# Fitting a Nanobody to a DUF4325 Domain

How does a binder cover a surface where hydrophobic side chains, charges and exposed backbone lie side by side? Burying the hydrophobic parts generally pays, but polar groups stripped of water need new partners. That was the problem posed by this site on a DUF4325 domain-containing protein from Nitrospira.

The target: MGNVTGDSPQPEFDLECHGDSVRIRLLRPDFIARSEARRLLANLENVREIIVDFRDVRSVGQGFADEVFRVFTTRHPGIVIHPEHASPPVLAMIKHVRPATPPE

The starting nanobody: QVQLVESGGGLVQPGGSLRLSCAASGFALRSASSSWVRQAPGEGFEWVSSIGRSGDTYDGDSAKGRFTTSRDDAKNTLYLQMSNLQPEDTGVYYCATLRTSPGGEIDISWGQGTQVTVSS

Folding the sequences together gives this model.
Amino acid sequence: MGNVTGDSPQPEFDLECHGDSVRIRLLRPDFIARSEARRLLANLENVREIIVDFRDVRSVGQGFADEVFRVFTTRHPGIVIHPEHASPPVLAMIKHVRPATPPE
Amino acid sequence: QVQLVESGGGLVQPGGSLRLSCAASGFALRSASSSWVRQAPGEGFEWVSSIGRSGDTYDGDSAKGRFTTSRDDAKNTLYLQMSNLQPEDTGVYYCATLRTSPGGEIDISWGQGTQVTVSS
């Protein structure tokens, strides 16, 4: 008699679709590499808004943040990425990689 | 002009309560995600709580069970209700907002902070 365990590898993220918006909930404490960002954003070119929920994230790397908040938005100017529940280290990295705001 | 003004801080005894406010102008809080962040002297910033555009809240470990974050869209004001305050809660409390504009730019704004001091 064999047992089937319910254990699976922890996924990196979870998606919820809400009309033309998608919410991505990040499920790991750290996201470092551009490849992680590319997996996150794969096949999302047809939505109008992507909400990235950072509530479980301790830190992000510069490559990850640059890919999400600069590179993707530059390639897809009709798509708005809105981060939520970001901790101070994550906010600081987002500020670091985002496009410069022109001076008044 | 975007502006965030915190208020409601003060001196309180251990076990006491305070309600902090963050009045926003120049944008609607309903369209932004917002956080309460604190800093004790000589330390880094510590996340207290956050609220998403839909009103869903998430509390940091130090806030669970004691602090409640809320937003009044009509008054364009973010609140932090703090209860059972302890000396370890002493610090400057800031509200921070994050807005995403058309074209994908992300604007992060901070208030100037309000001092909370918990001592007997």

Every structure and binding effect here was computed, and would take experiments to confirm. Numbering runs sequentially along each chain, without an antibody scheme. Each trial mutated the best binder so far, which I'll call the baseline.

## The target's strands and the loops facing them

The first trial changed tyrosine 58 to histidine in the binder's CDR2 loop and threonine 100 to valine in CDR3. Tyr58 had rested against target Arg55 and His85. Thr100 had touched target Val80 and Ile81, hydrogen-bonding to His82 and the Ile81 backbone. The pair left the predicted hold far tighter and entered the baseline. His58 kept the Arg55 contact, while Val100 lay against Val80 and His82. A nonpolar side chain may have suited that patch, but neither mutation was tested alone.

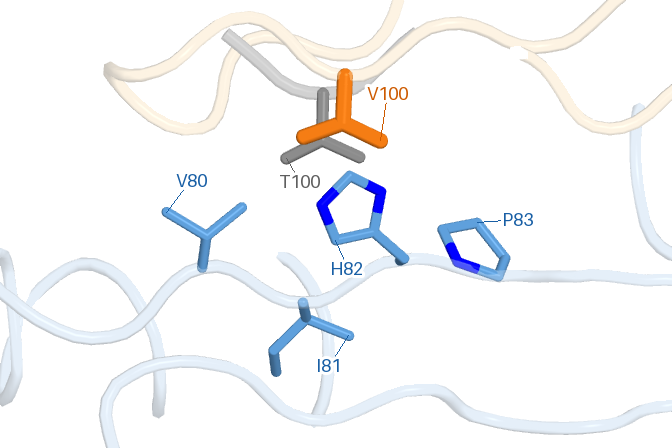
Threonine 100 to valine, with the old side chain gray, the new one orange, and target Val80, Ile81, His82 and Pro83 blue. In every panel, a dashed line is a polar contact in that particular model; the text follows the consensus of the predictions, so the two can differ.

Next came arginine 53 to lysine in CDR2, where the arginine had formed salt bridges with target Glu49 and Glu84 and touched His82. Predicted affinity was severely compromised, so arginine stayed. Lysine bridged only to Glu49, and framework contacts with target Pro88 disappeared. Arginine's broad guanidinium group probably spanned both acids in a way lysine's amine could not.

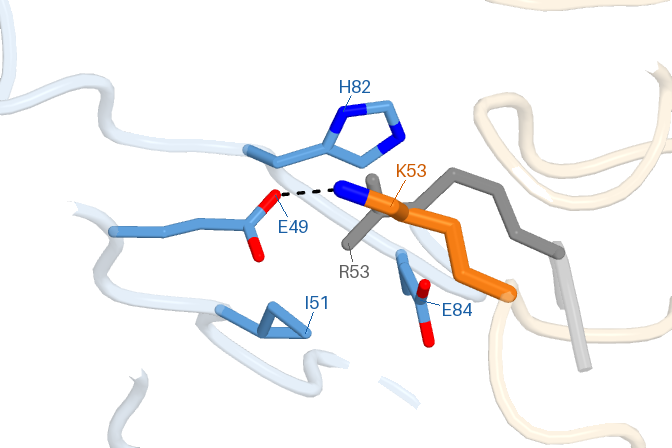
Arginine 53 to lysine, with target Glu49, Ile51, His82 and Glu84.

Glycine 104 to asparagine added a side chain where CDR3 had only grazed target Val80. My read of the prediction was a probable gain in affinity, and the mutation was kept. Asn104 met target Thr73 and hydrogen-bonded to the backbone of Ile79 and Ile81, while its own backbone bonded to target Arg98. An amide can both donate and accept hydrogen bonds, which likely suited this exposed backbone.

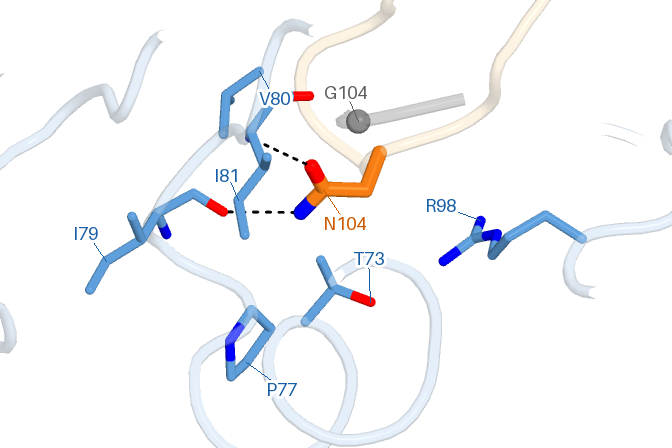
Glycine 104 to asparagine, with target Thr73, Ile79, Val80, Ile81 and Arg98.

Next door, glycine 103 to tyrosine replaced a residue that had brushed target Arg98. The modelled hold became tighter, and Tyr103 joined the baseline. It found no lasting partner, though binder Ile108 gained contact with target Lys95 and binder Glu105 lost a salt bridge to Arg98. The contacts offered no clear explanation; perhaps replacing a flexible glycine steadied the loop.

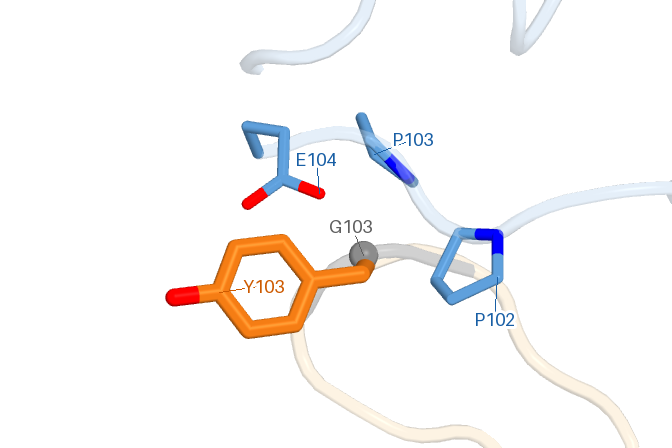
Glycine 103 to tyrosine, with target Pro102, Pro103 and Glu104.

Tyrosine 103 to phenylalanine then accompanied asparagine 104 to arginine. Tyr103 had no steady partner, whereas Asn104 had touched target Thr73 and Val80 and bonded to the nearby backbone. Computed affinity was compromised, and the baseline stood. Phe103 remained unengaged, and Arg104 reached target Pro77 without bonding to Ile79 or Ile81. Losing those bonds was a plausible cause, although the mutations were not separated.

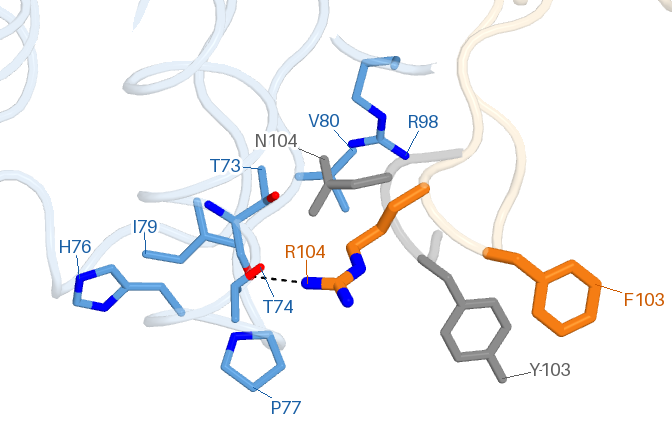
Asparagine 104 to arginine and tyrosine 103 to phenylalanine, with target Thr73, Pro77, Ile79 and Arg98.

## Around target His85 and Arg98

Isoleucine 51 to valine came with tyrosine 103 to valine. Ile51 had skimmed target His85, and Tyr103 had held nothing consistently. The prediction suggested no real difference, and neither was adopted. The valines were similarly uninvolved, so an aromatic ring at 103 appeared dispensable.

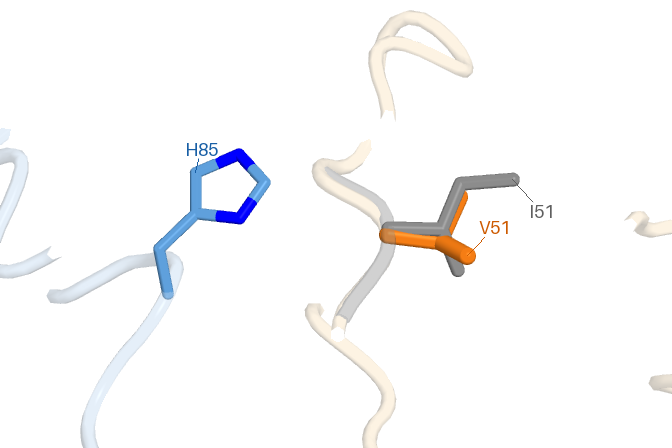
Isoleucine 51 to valine, with target His85.

Glutamate 105 to aspartate shortened a CDR3 side chain that had scarcely reached target Pro102. It left the predicted hold about as it was, and Glu105 stayed. Asp105 formed a salt bridge with target Arg98, as did binder Asp56 with target Arg23. Such exposed pairs may only have repaid the cost of shedding water.

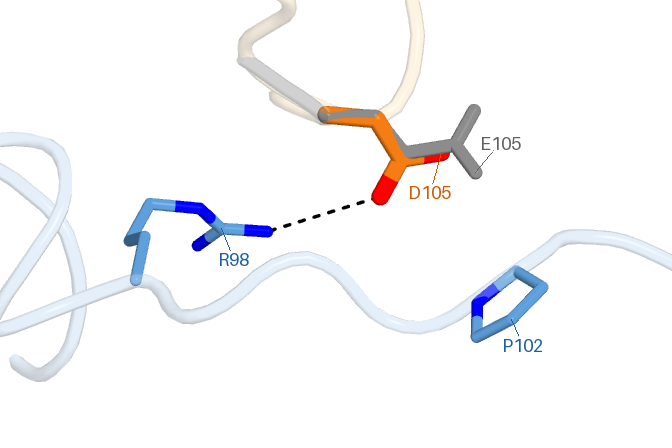
Glutamate 105 to aspartate, with target Arg98 and Pro102.

Histidine 58 to proline replaced the ring leaning on target Arg55. Expected affinity was conserved, and the baseline kept histidine. Proline touched target Arg55 and His85, while binder Trp47 lost contact with both and with target Pro88. The gains and losses may have cancelled.

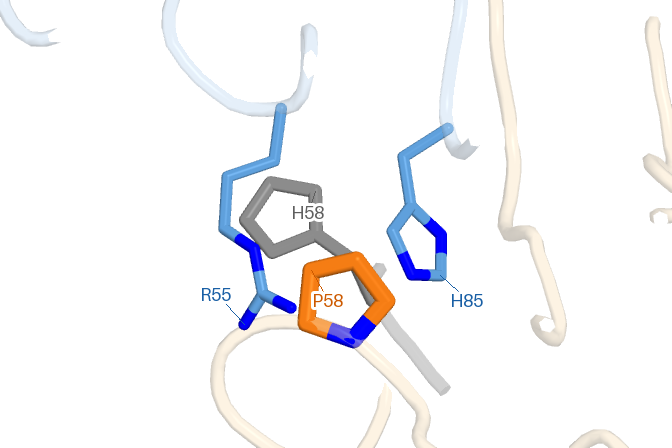
Histidine 58 to proline, with target Arg55 and His85.

## Along the target from Ile79 to Pro83

Asparagine 104 to leucine put a similarly sized hydrocarbon where the amide had bonded to target Ile79 and Ile81. I read the prediction as a probable large loss in affinity, and leucine was dropped. The complex could not be modelled reliably, so I could only infer that the missing hydrogen-bonding group mattered.

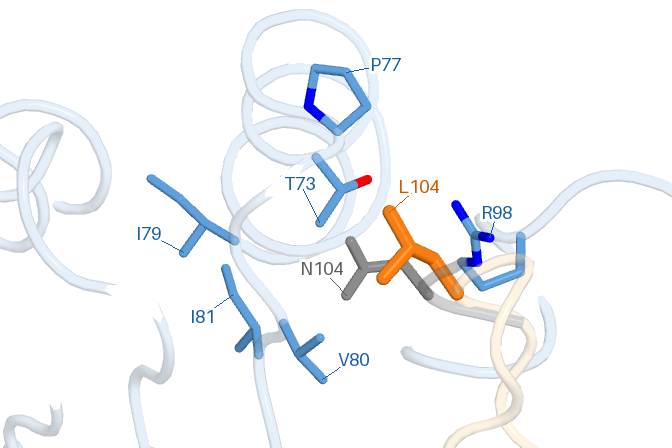
Asparagine 104 to leucine, with target Thr73, Ile79, Val80 and Ile81.

Asparagine 104 to proline exchanged that same backbone-binding amide for a rigid ring. The predicted hold was far looser, and Asn104 remained. Again no trustworthy placement emerged. Proline lacks the side-chain amide and might also have distorted the loop.

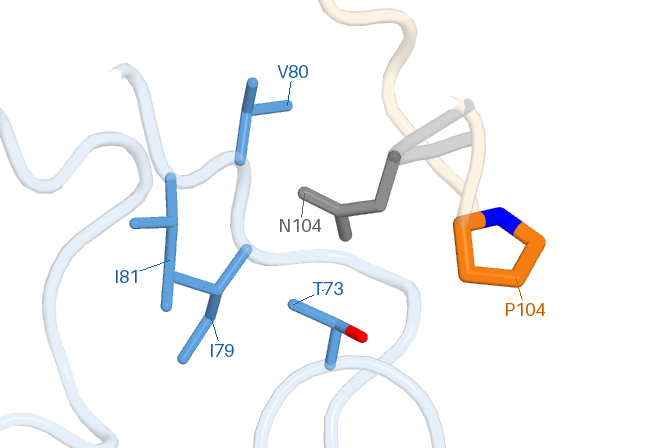
Asparagine 104 to proline, with target Thr73, Ile79, Val80 and Ile81.

Histidine 58 to serine was paired with leucine 98 to tyrosine in CDR3. The old residues had contacted target Arg55 and Pro83, respectively. Computed affinity was badly compromised, and both mutations were discarded. Ser58 touched target Arg55 and His85, while Tyr98 reached target Leu91 and bonded to the backbone of His85 and Ala86. Binder Ser33 and Trp47 lost contacts, perhaps because the larger ring disturbed the fit, though serine could have contributed.

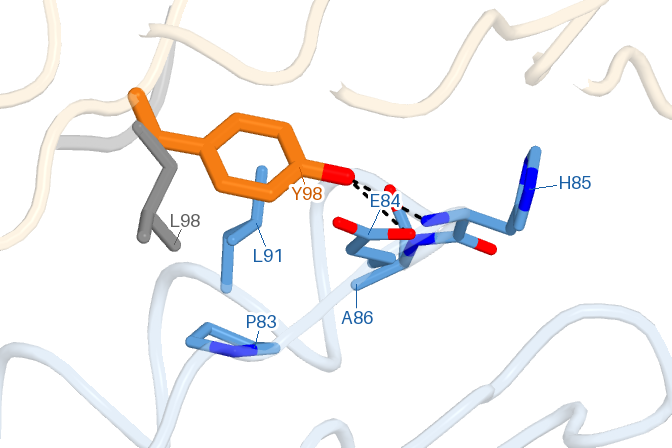
Leucine 98 to tyrosine, with target Pro83, His85, Ala86 and Leu91.

Serine 101 to isoleucine came with tyrosine 103 to phenylalanine. Ser101 had lightly touched target Val80, and Tyr103 had lacked a regular partner. The prediction pointed to a large loss in affinity, so the baseline stood. Ile101 made no stable contact, while the Phe103 backbone bonded to target Arg98. The contacts did not explain the loss.

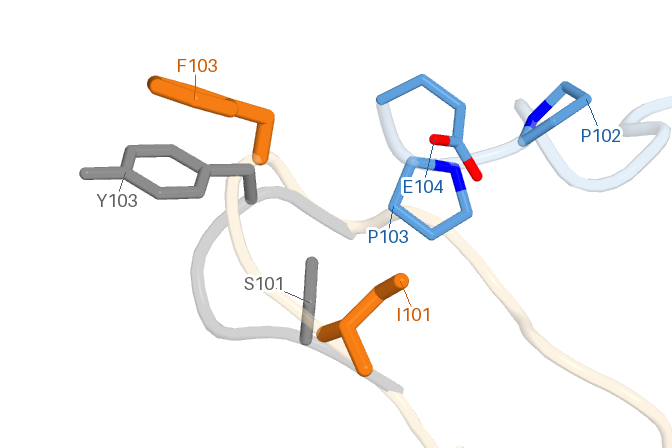
Tyrosine 103 to phenylalanine and serine 101 to isoleucine, with target Pro102, Pro103 and Glu104.

Leucine 98 to tryptophan, on its own, enlarged the side chain resting on target Pro83. It left the modelled hold much looser and was set aside. Trp98 bonded to the Pro83 backbone and touched target Glu84 and Leu91, but binder Ser33, Phe45 and Trp47 each lost contact with a partner. The extra bulk probably unsettled the surrounding interface.

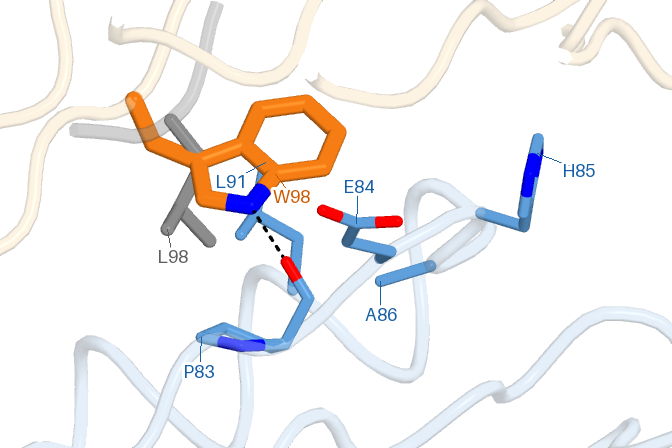
Leucine 98 to tryptophan, with target Pro83, Glu84 and Leu91.

## The binder's CDR2 and CDR3

Isoleucine 51 to valine and histidine 58 to serine were then combined, where Ile51 had grazed target His85 and His58 had met target Arg55. Predicted affinity was conserved, and the baseline was unchanged. Val51 remained peripheral, and Ser58 touched both target residues. Serine's apparent harmlessness here pointed to Tyr98 as the problem in their earlier pairing. However, the same Ser33 and Trp47 contacts vanished here too, so their loss alone could not explain that result.

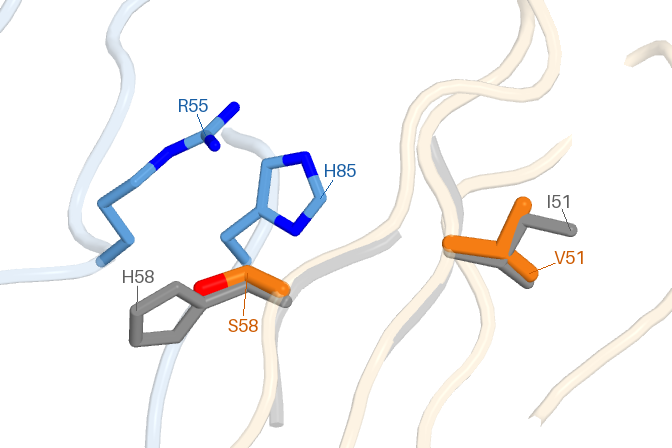
Histidine 58 to serine and isoleucine 51 to valine, with target Arg55 and His85.

Arginine 53 to leucine and asparagine 104 to phenylalanine replaced, respectively, the partner of target Glu49 and Glu84 and that of target Ile79 and Ile81. My read of the prediction was a probable steep fall in affinity, and neither was kept. No dependable binding geometry emerged. Removing both polar anchors was the likely reason, though their shares were unknown.

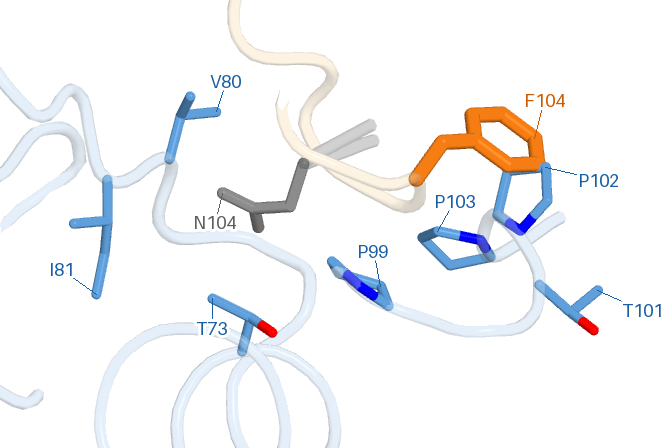
Asparagine 104 to phenylalanine, laid onto the earlier design's pose, with target Thr73, Val80 and Ile81.

Serine 54 to arginine accompanied leucine 98 to tyrosine. Ser54 had just reached target Arg23, and Leu98 had sat against target Pro83. The computed hold was far looser, and the pair was rejected. Arg54 formed a salt bridge with target Glu16 but pressed against the like-charged Arg23. Tyr98 again bonded to the target backbone at His85 and Ala86, and the binder shifted. Repulsion and crowding may both have contributed.

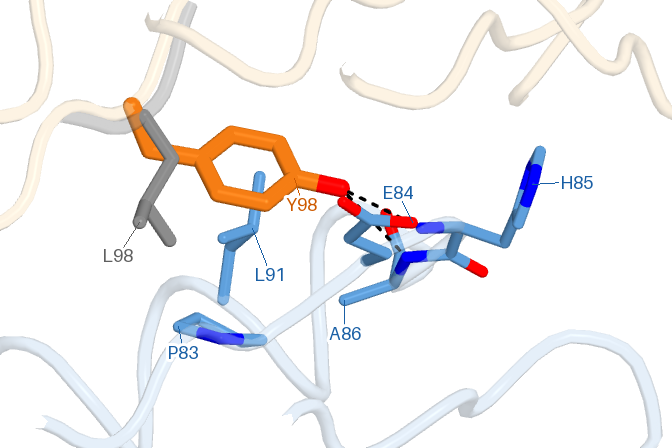
Leucine 98 to tyrosine, with target Pro83, Glu84, His85, Ala86 and Leu91.

## The whole interface

The best design carried tyrosine 58 to histidine, threonine 100 to valine, glycine 103 to tyrosine and glycine 104 to asparagine, and was predicted to bind far better than the starting nanobody.

Its sequence: QVQLVESGGGLVQPGGSLRLSCAASGFALRSASSSWVRQAPGEGFEWVSSIGRSGDTHDGDSAKGRFTTSRDDAKNTLYLQMSNLQPEDTGVYYCATLRVSPYNEIDISWGQGTQVTVSS

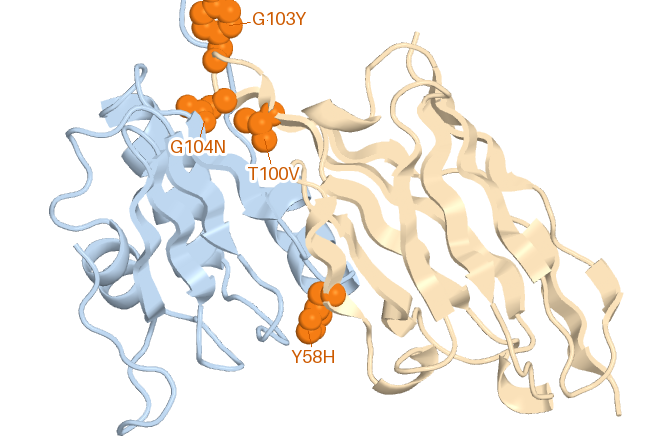
The final complex, with the target pale blue, the binder pale orange, and side chains that differ from the start as orange spheres.

So what did this target want? The predictions favored arginine at binder position 53 for target Glu49 and Glu84, asparagine at 104 for the target backbone at Ile79 and Ile81, and a moderately sized leucine at 98 against target Pro83. They also favored Val100 together with His58, although 58 tolerated proline or serine. Position 103 did better with tyrosine than glycine, and valine seemed to serve too.

Around these sat contacts from residues never mutated. Binder Val37, Phe45 and Trp47 covered target Pro88, and binder Ile106 and Ile108 lay against the target's helices. Binder Ser33, Ser50 and Asp56 supplied polar contacts.

The predictions argued against large aromatics at 98, replacing Asn104, changing Arg53 even to lysine, and combining Ile101 with Phe103. They favored preserving well-matched polar groups and a close fit over simply adding contacts.